The target is a bacterial phosphonate-transporting ATPase, or possibly one domain of it. The site combines helices, strands and loops, with hydrophobic and aromatic side chains bordered by charged ones. The binder is a three-helix miniprotein of 65 residues. All structures and binding effects described here are computed, and none has been measured.

Target sequence: MFKVENVSLLYDLDKEDKTHALTHINLEIKEGQFYGILGPSGSGKSSLLYLLSGIQKPTSGKVYYKGAVLSEMEEEALAAIRLKEFGFVFQKHFLIPYMDVLHNTLVPLNSKKPDDVEKAKNLLERLGLERELKKKPYELSGGQCQRVAVARALINEPKVLFADEITASLDHKAASSVMELLEEIKAQTTILFVTHDETKIAMADEMIYLREGQLGGDKDED

Starting binder: MDEEDFEYFFELMEELKKKNPKAYKILKRKVKRILKKNDEDGSLRTFYSVLQLIEIMSNKVVSNR

The two are predicted to dock like this:
């Protein structure tokens, strides 16, 4: 699915800062697997996600997505891939405040078709939100908002889900509901799950360890 | 895209501009390219594509702090 070929990244998106540098990354990501991405703060975990999503271009090397050179694509083509092929969930959600739960979830489809509405309702029910459909974000807990963001990221049936620390603010029951849904869909949706907590990804099929911008197996320096 | 959609988008862009002006400049250029490509200005899918960028860029700023 992804191939990262001899990639180095010296700067991040917002400044000439070495904090998220990547050095000589060689990585393959296969379809239909749950990848856990681990490392200490500043290890390059987020830079790896930005690289794979086409937000950040490498200083050197290439990133491939399904055989296409993602790192050489124009912004319009990248935006189309992100919209159609990728789902994103981050620790800070950006739910649309004037839309209710159901409409927020349906945004990526831009559809009012009964089948699409039913898909959204089923997905929200799986996340324990079946009674919140007509509520707006300000009427929800932070954890409920996060689960709506998960539903929105999944409604378009993405090929890849990028998840960055998405269970950190959830109670155990809510986190379990999210993780169970992700486990169920991983056959159709490759999952890239960034976390600091190894216990949250015990069910991962593969583990990617980062330290100081390099792939590694151990945490021997921290 | 309705007037509310533009107002929300503008508010998010202004928040990023205050927190990280360099990231804001990058985001503004990317958004401009997305909007210029299409004769579908105001499409909800185009709006969501812009929101994805804002979400990704805004979370990068938070992660770096």

At the start, binder helix 1 lies against target F94 to Y98, helix 2 meets target E75, E76 and A79, and helix 3 crosses target I96, F90 and Y50. Each trial adds mutations to the incumbent, the best design so far, and is judged against it.

## Trial 1: K30H/R45F

Binder K30, in helix 2, forms a salt bridge with target E75. Binder R45, in the loop before helix 3, only grazes target L83, P108, L109 and N110.

Predicted affinity falls, and the starting design remains the incumbent. The variant cannot be placed reliably on the target, so there are no new contacts to interpret. A mostly neutral histidine could weaken the attraction to E75, or a rigid phenyl ring could fit the loop poorly.

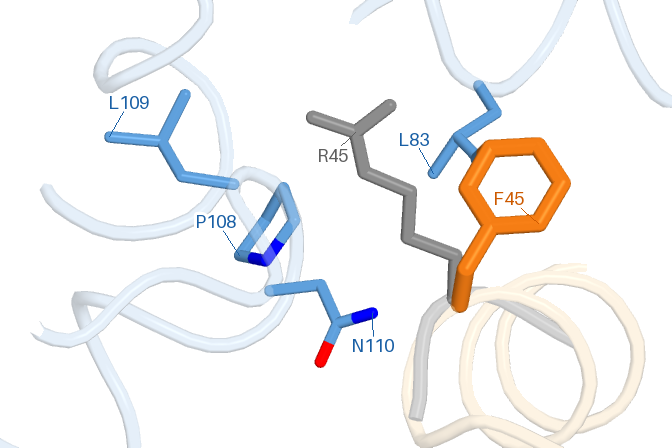
R45F near target L83, P108, L109 and N110, with the old side chain gray, the new one orange and target residues blue. In every panel, a dashed line is a polar contact in that particular model; the text goes by what most predictions agree on, which may be fewer bonds.

## Trial 2: I56L/R65Q

In helix 3, binder I56 rests against target Y50, I55, F88 and F90. The binder's last residue, R65, has no lasting contact.

The pair is expected to enhance affinity and is carried forward. L56 keeps target I55, F88 and F90 but leaves Y50, while Q65 brushes target G42. Binder K30 and M57 now reach target I55, and binder Q52 reaches F88. The helix may settle differently against this hydrophobic patch, though neither mutation is tested alone.

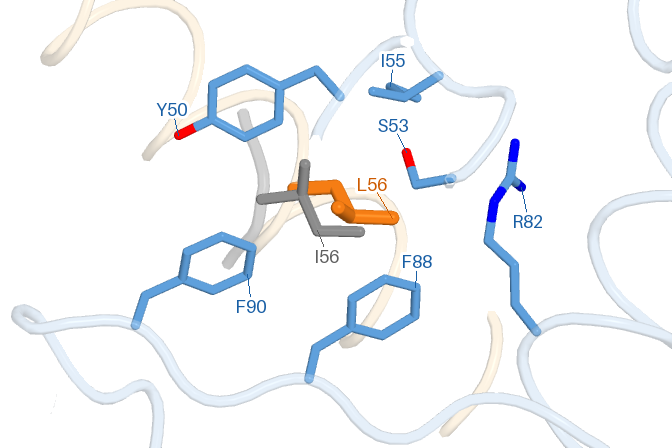
I56L among target Y50, I55, F88 and F90.

## Trial 3: N59H/N64M

Toward the end of helix 3, binder N59 touches target F90 and hydrogen-bonds through its backbone to Y50. Binder N64 makes only glancing contact with target Y11.

Predicted affinity rises, and both mutations join the incumbent. H59 retains the old contacts and adds packing and hydrogen bonds with target Y50 and D164. M64 lies against Y11, and binder S63 gains a hydrogen bond to Y50. Histidine plausibly suits this mixed aromatic and acidic spot because its ring offers both a flat face and polar nitrogens, although the methionine may also contribute.

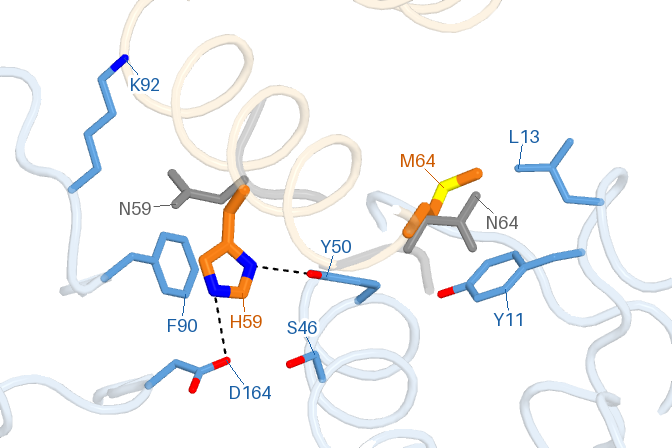
N59H/N64M with target Y11, Y50, F90 and D164.

## Trial 4: Y8W/L44I

Binder Y8, in helix 1, hydrogen-bonds to the backbone of target L95 and nestles against I96, P97 and Y98. Binder loop residue L44 touches target V107 and N110.

Predicted affinity falls sharply, so the incumbent stands. W8 contacts L95, I96 and P97 but loses the hydrogen bond and Y98, while I44 keeps only N110. A likely cause is the missing tyrosine hydroxyl, which a larger ring cannot replace, but a cost from the branched isoleucine cannot be excluded.

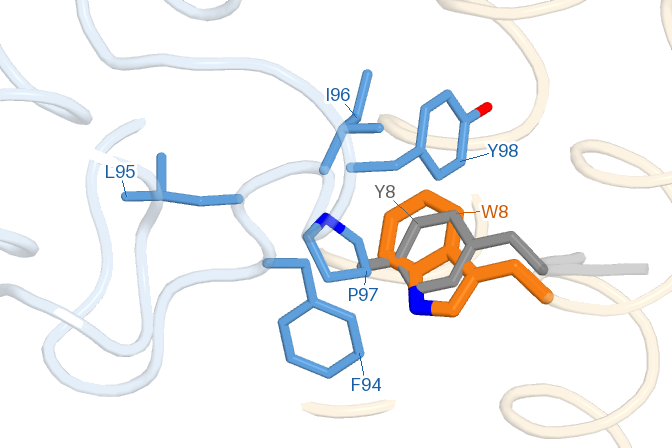
Y8W beside target L95, I96, P97 and Y98.

## Trial 5: L44D/E55M/K60M

Binder L44 sits against target V107 and N110. In helix 3, binder E55 lies on target F90 and F94, while binder K60 touches target Y50 and hydrogen-bonds to Q56.

Together these mutations are expected to enhance affinity, and the variant becomes the incumbent. D44 trades its packing for a backbone hydrogen bond to N110. M55 adds target F88, and M60 spreads across target Y11, L13, Y50, I55 and Q56. Burying a charge costs favorable interactions with water, so flexible, nonpolar methionine may be a better match, especially among the phenylalanines. The share of each mutation is unknown.

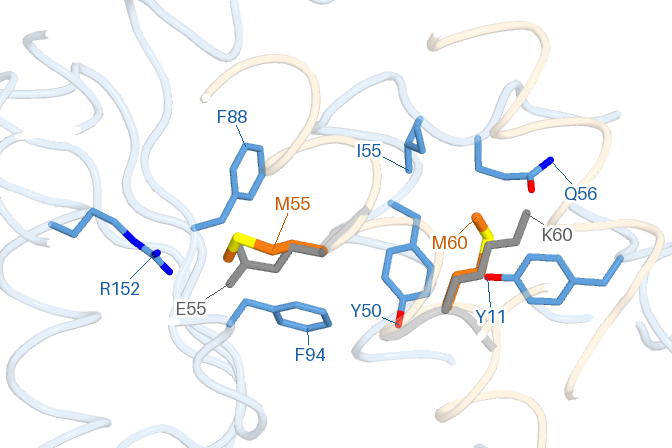
E55M/K60M with target Y11, Y50, I55, Q56, F88 and F94.

## Trial 6: R45K/S63K

In the incumbent, binder R45 leans on target L83, and binder S63, late in helix 3, hydrogen-bonds to target Y50.

Predicted affinity is essentially unchanged, and neither mutation is kept. K45 still touches L83. K63 gives up Y50 for a salt bridge with target D164 and a backbone hydrogen bond to target H20. Losses elsewhere, including the contact of binder M60 with target Y11, may offset these gains.

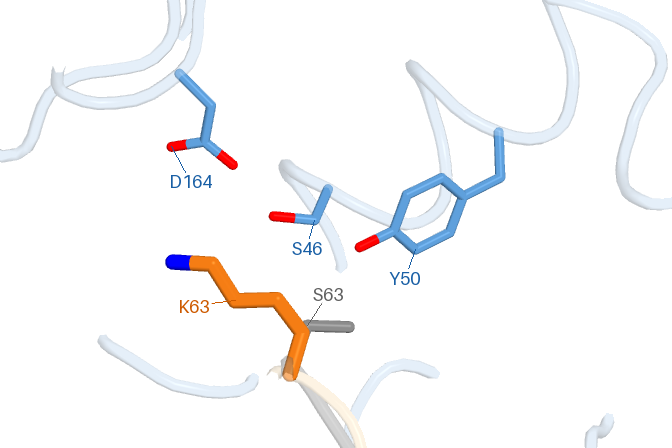
S63K near target S46, Y50 and D164.

## Trial 7: K30R/S63K

Binder K30 touches target I55 and pairs with E75, while binder S63 bonds to target Y50.

No clear change in affinity is predicted, so the incumbent stays. R30 preserves the salt bridge and hydrogen-bonds to the backbone of I55, and K63 moves against target S46. Either positive side chain at position 30 appears to satisfy E75.

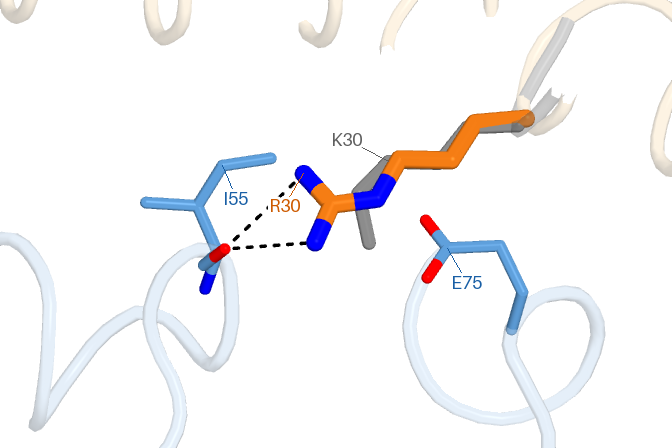
K30R beside target I55 and E75.

## Trial 8: N38A/S63K

Binder N38, in helix 2, has no stable partner on the target. Its mutation accompanies another replacement of binder S63, the partner of target Y50.

Predicted affinity holds level, and the variant is set aside. A38 also stays out of the interface, while K63 makes a backbone hydrogen bond to target H20. Exchanging one polar contact for another seems to bring little net benefit.

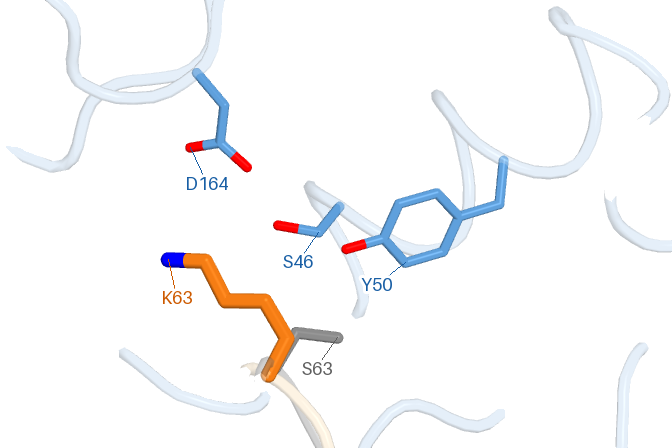
S63K with target S46, Y50 and D164.

## Trial 9: S43N/F47L/S63K

Binder loop residue S43 makes no persistent contact. In helix 3, binder F47 covers target I96, M99 and V107, and binder S63 bonds to target Y50.

The combination is expected to leave affinity about the same and is not adopted. N43 finds no partner, L47 keeps I96 and V107, and K63 engages target H20, S46 and D164. Leucine apparently supplies enough hydrophobic surface without M99, unless the other changes mask a loss.

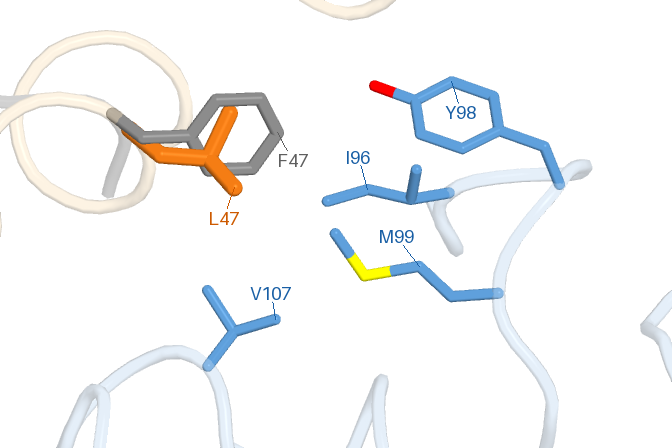
F47L among target I96, Y98, M99 and V107.

## Trial 10: K30R/R45K

Both mutations conserve charge. Binder K30 contacts target I55 and E75, and binder R45 contacts target L83.

Predicted affinity hardly moves, leaving the incumbent in place. R30 again pairs with E75 and bonds to the I55 backbone, and K45 stays on L83. Lysine and arginine probably do much the same job at both positions.

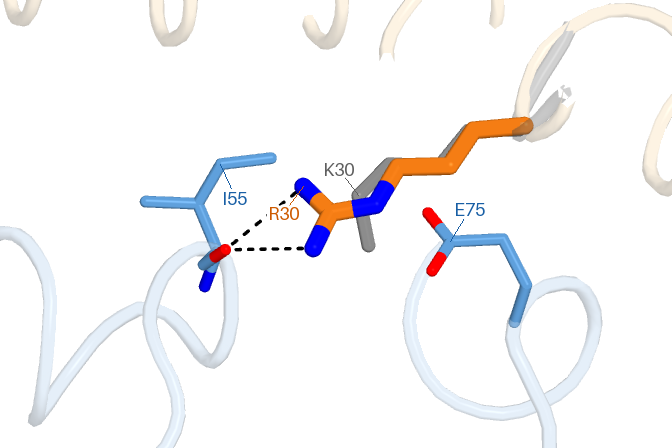
K30R with target I55 and E75.

## Trial 11: K30R/R45K/S63K

This trial changes binder K30, next to target I55 and E75, binder R45, on target L83, and binder S63, bonded to target Y50.

The predicted effect is neutral, and the incumbent is retained. R30 and K45 repeat their earlier contacts, and K63 reaches target H20, S46 and D164. Meanwhile, binder L56 loses target S53 and binder M60 loses target Y11. The mutations seem to redistribute contacts without improving the overall fit.

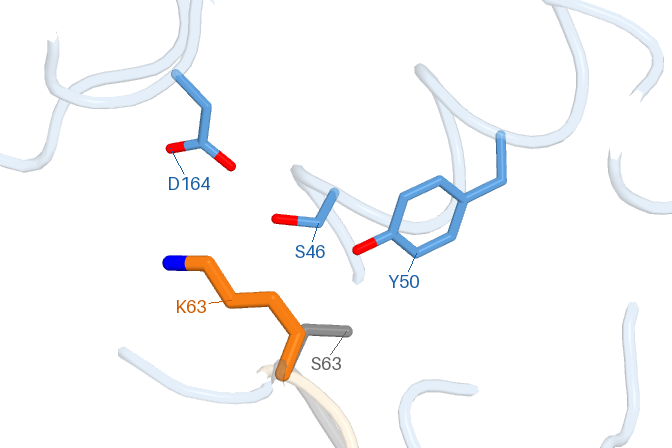
S63K beside target S46, Y50 and D164.

## Trial 12: R45M/S63D

One mutation removes the positive charge of binder R45, beside target L83. The other places a negative charge where binder S63 meets target Y50.

Affinity is predicted to stay much as it is, so neither is carried forward. M45 still lies on L83, suggesting that this contact relies on the nonpolar part of the side chain. D63 makes the same hydrogen bond to target H20 as lysine can. Because that bond uses the binder's backbone, it needs no particular charge.

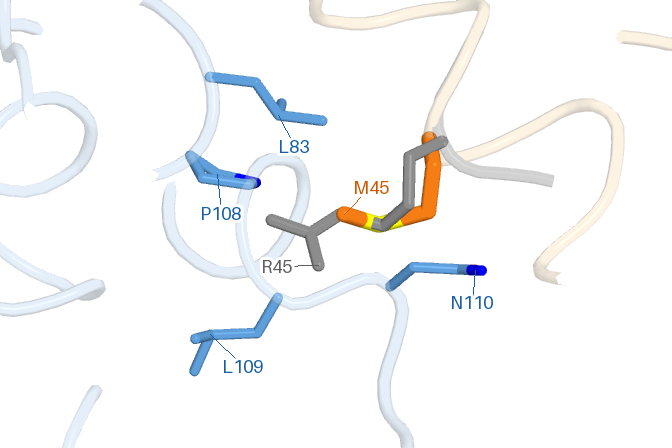
R45M near target L83, P108, L109 and N110.

## Trial 13: K30R/S43N/S63K

Binder K30 meets target I55 and E75, binder S43 has no regular partner, and binder S63 bonds to target Y50.

With predicted affinity about equal, the incumbent remains. R30 maintains the salt bridge, N43 skims target L83, and the K63 backbone bonds to target H20. Binder K22 loses target D12 and L13, so small gains and losses may cancel.

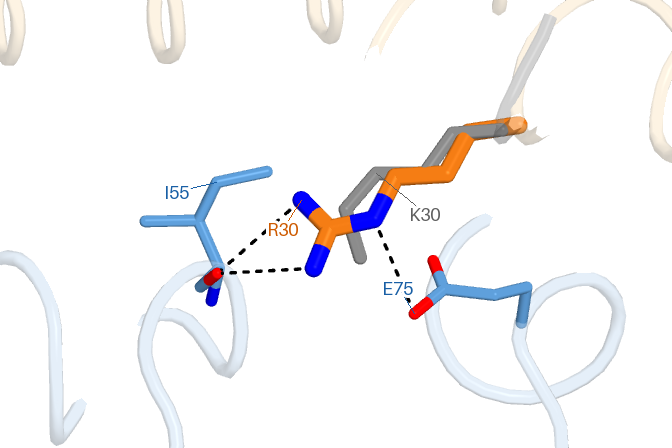
K30R next to target I55 and E75.

## Trial 14: R33Y/R45L

Binder R33, in helix 2, forms salt bridges with target E74 and E76 and lies along E75 and E76. Binder R45 touches target L83.

The pair is expected to have little effect on affinity and is dropped. Y33 keeps the packing and hydrogen-bonds to E74, while L45 touches target A80 as well as L83. The salt bridges may be worth little because water competes for the charges, or the leucine may compensate for their loss.

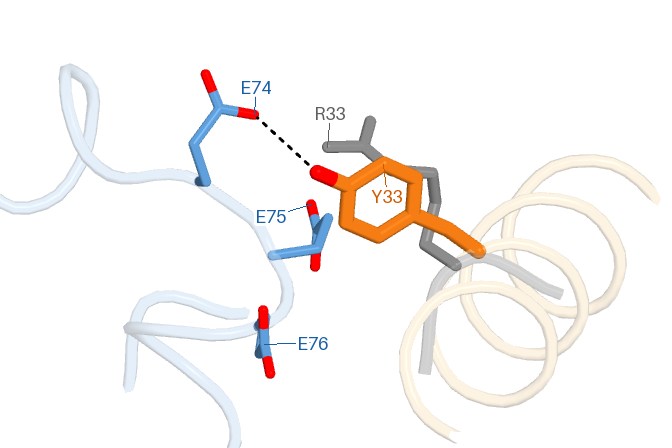
R33Y beside target E74, E75 and E76.

## Trial 15: L56I/M60Q

Binder L56 contacts target S53, I55, F88 and F90. Binder M60 spans target Y11, L13, Y50, I55 and Q56.

Predicted affinity is about the same, and the incumbent holds. I56 loses only S53. Q60 keeps Y50 and hydrogen-bonds to Q56, but gives up the wider packing. The contacts do not readily explain this tolerance. Both replaced residues arrived in favorable trials, which shows why a group's gain cannot be assigned to each member.

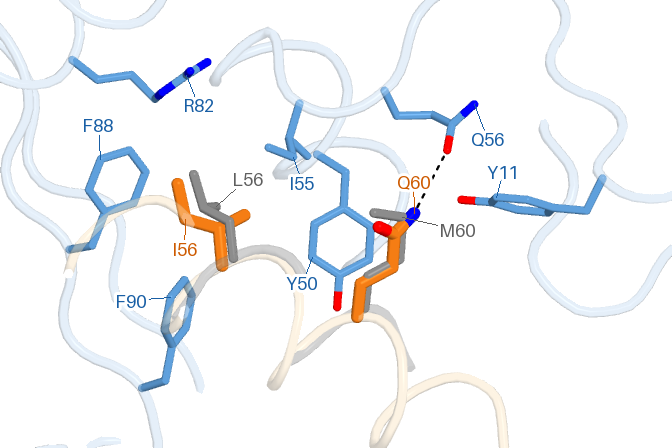
L56I/M60Q with target Y11, Y50, I55, Q56, F88 and F90.

## Trial 16: M55W/H59K

Binder M55 sits among target F88, F90 and F94. Binder H59 lies against target Y50 and F90 and hydrogen-bonds to D164.

These mutations are expected to reduce affinity greatly, and both are discarded. W55 loses F88 and touches target R152. K59 keeps Y50 and F90 and adds F94, but loses D164 despite its complementary charge. Binder L12 and S58 also come away from F94. Tryptophan may crowd the aromatic cluster, and lysine may lack the geometry of histidine, but the two effects cannot be separated.

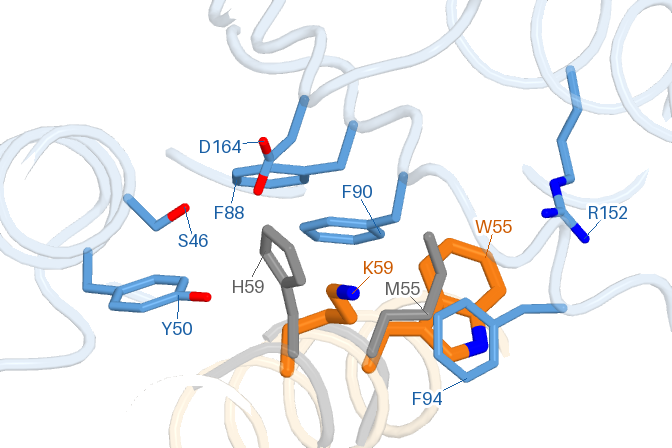
M55W/H59K among target Y50, F88, F90, F94, R152 and D164.

## The resulting design

The best design comes from trial 5 and carries L44D/E55M/I56L/N59H/K60M/N64M/R65Q. Its predicted affinity is far above that of the start, and its interface is modelled with confidence.

Final binder: MDEEDFEYFFELMEELKKKNPKAYKILKRKVKRILKKNDEDGSDRTFYSVLQLIMLMSHMVVSMQ

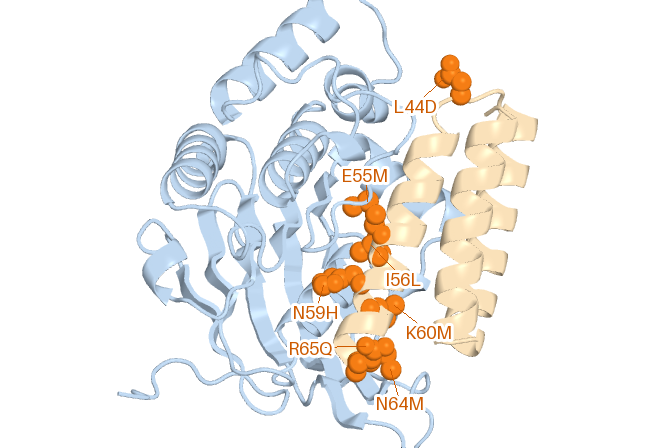
The final complex, with the target pale blue, the binder pale orange and side chains that differ from the start as orange spheres.

The predictions favor a binder whose third helix presents nonpolar side chains of moderate size to target I55, F88, F90 and F94, with methionine at binder position 55 and leucine or isoleucine at 56. They also favor histidine at 59, between target Y50 and D164, together with methionine at 64 against target Y11. On the flanking helices, they support tyrosine at 8 for the backbone of target L95, and lysine or arginine at 30 for target E75. Each preference is inferred from mutations made in groups.

Binder positions 33, 45, 47, 60 and 63 appear more tolerant, and extra polar contacts there bring no clear predicted gain. The combinations to avoid are Y8W/L44I, M55W/H59K and, less severely, K30H/R45F. Each introduces a bulky ring while replacing a side chain that makes a specific hydrogen bond or salt bridge to the target.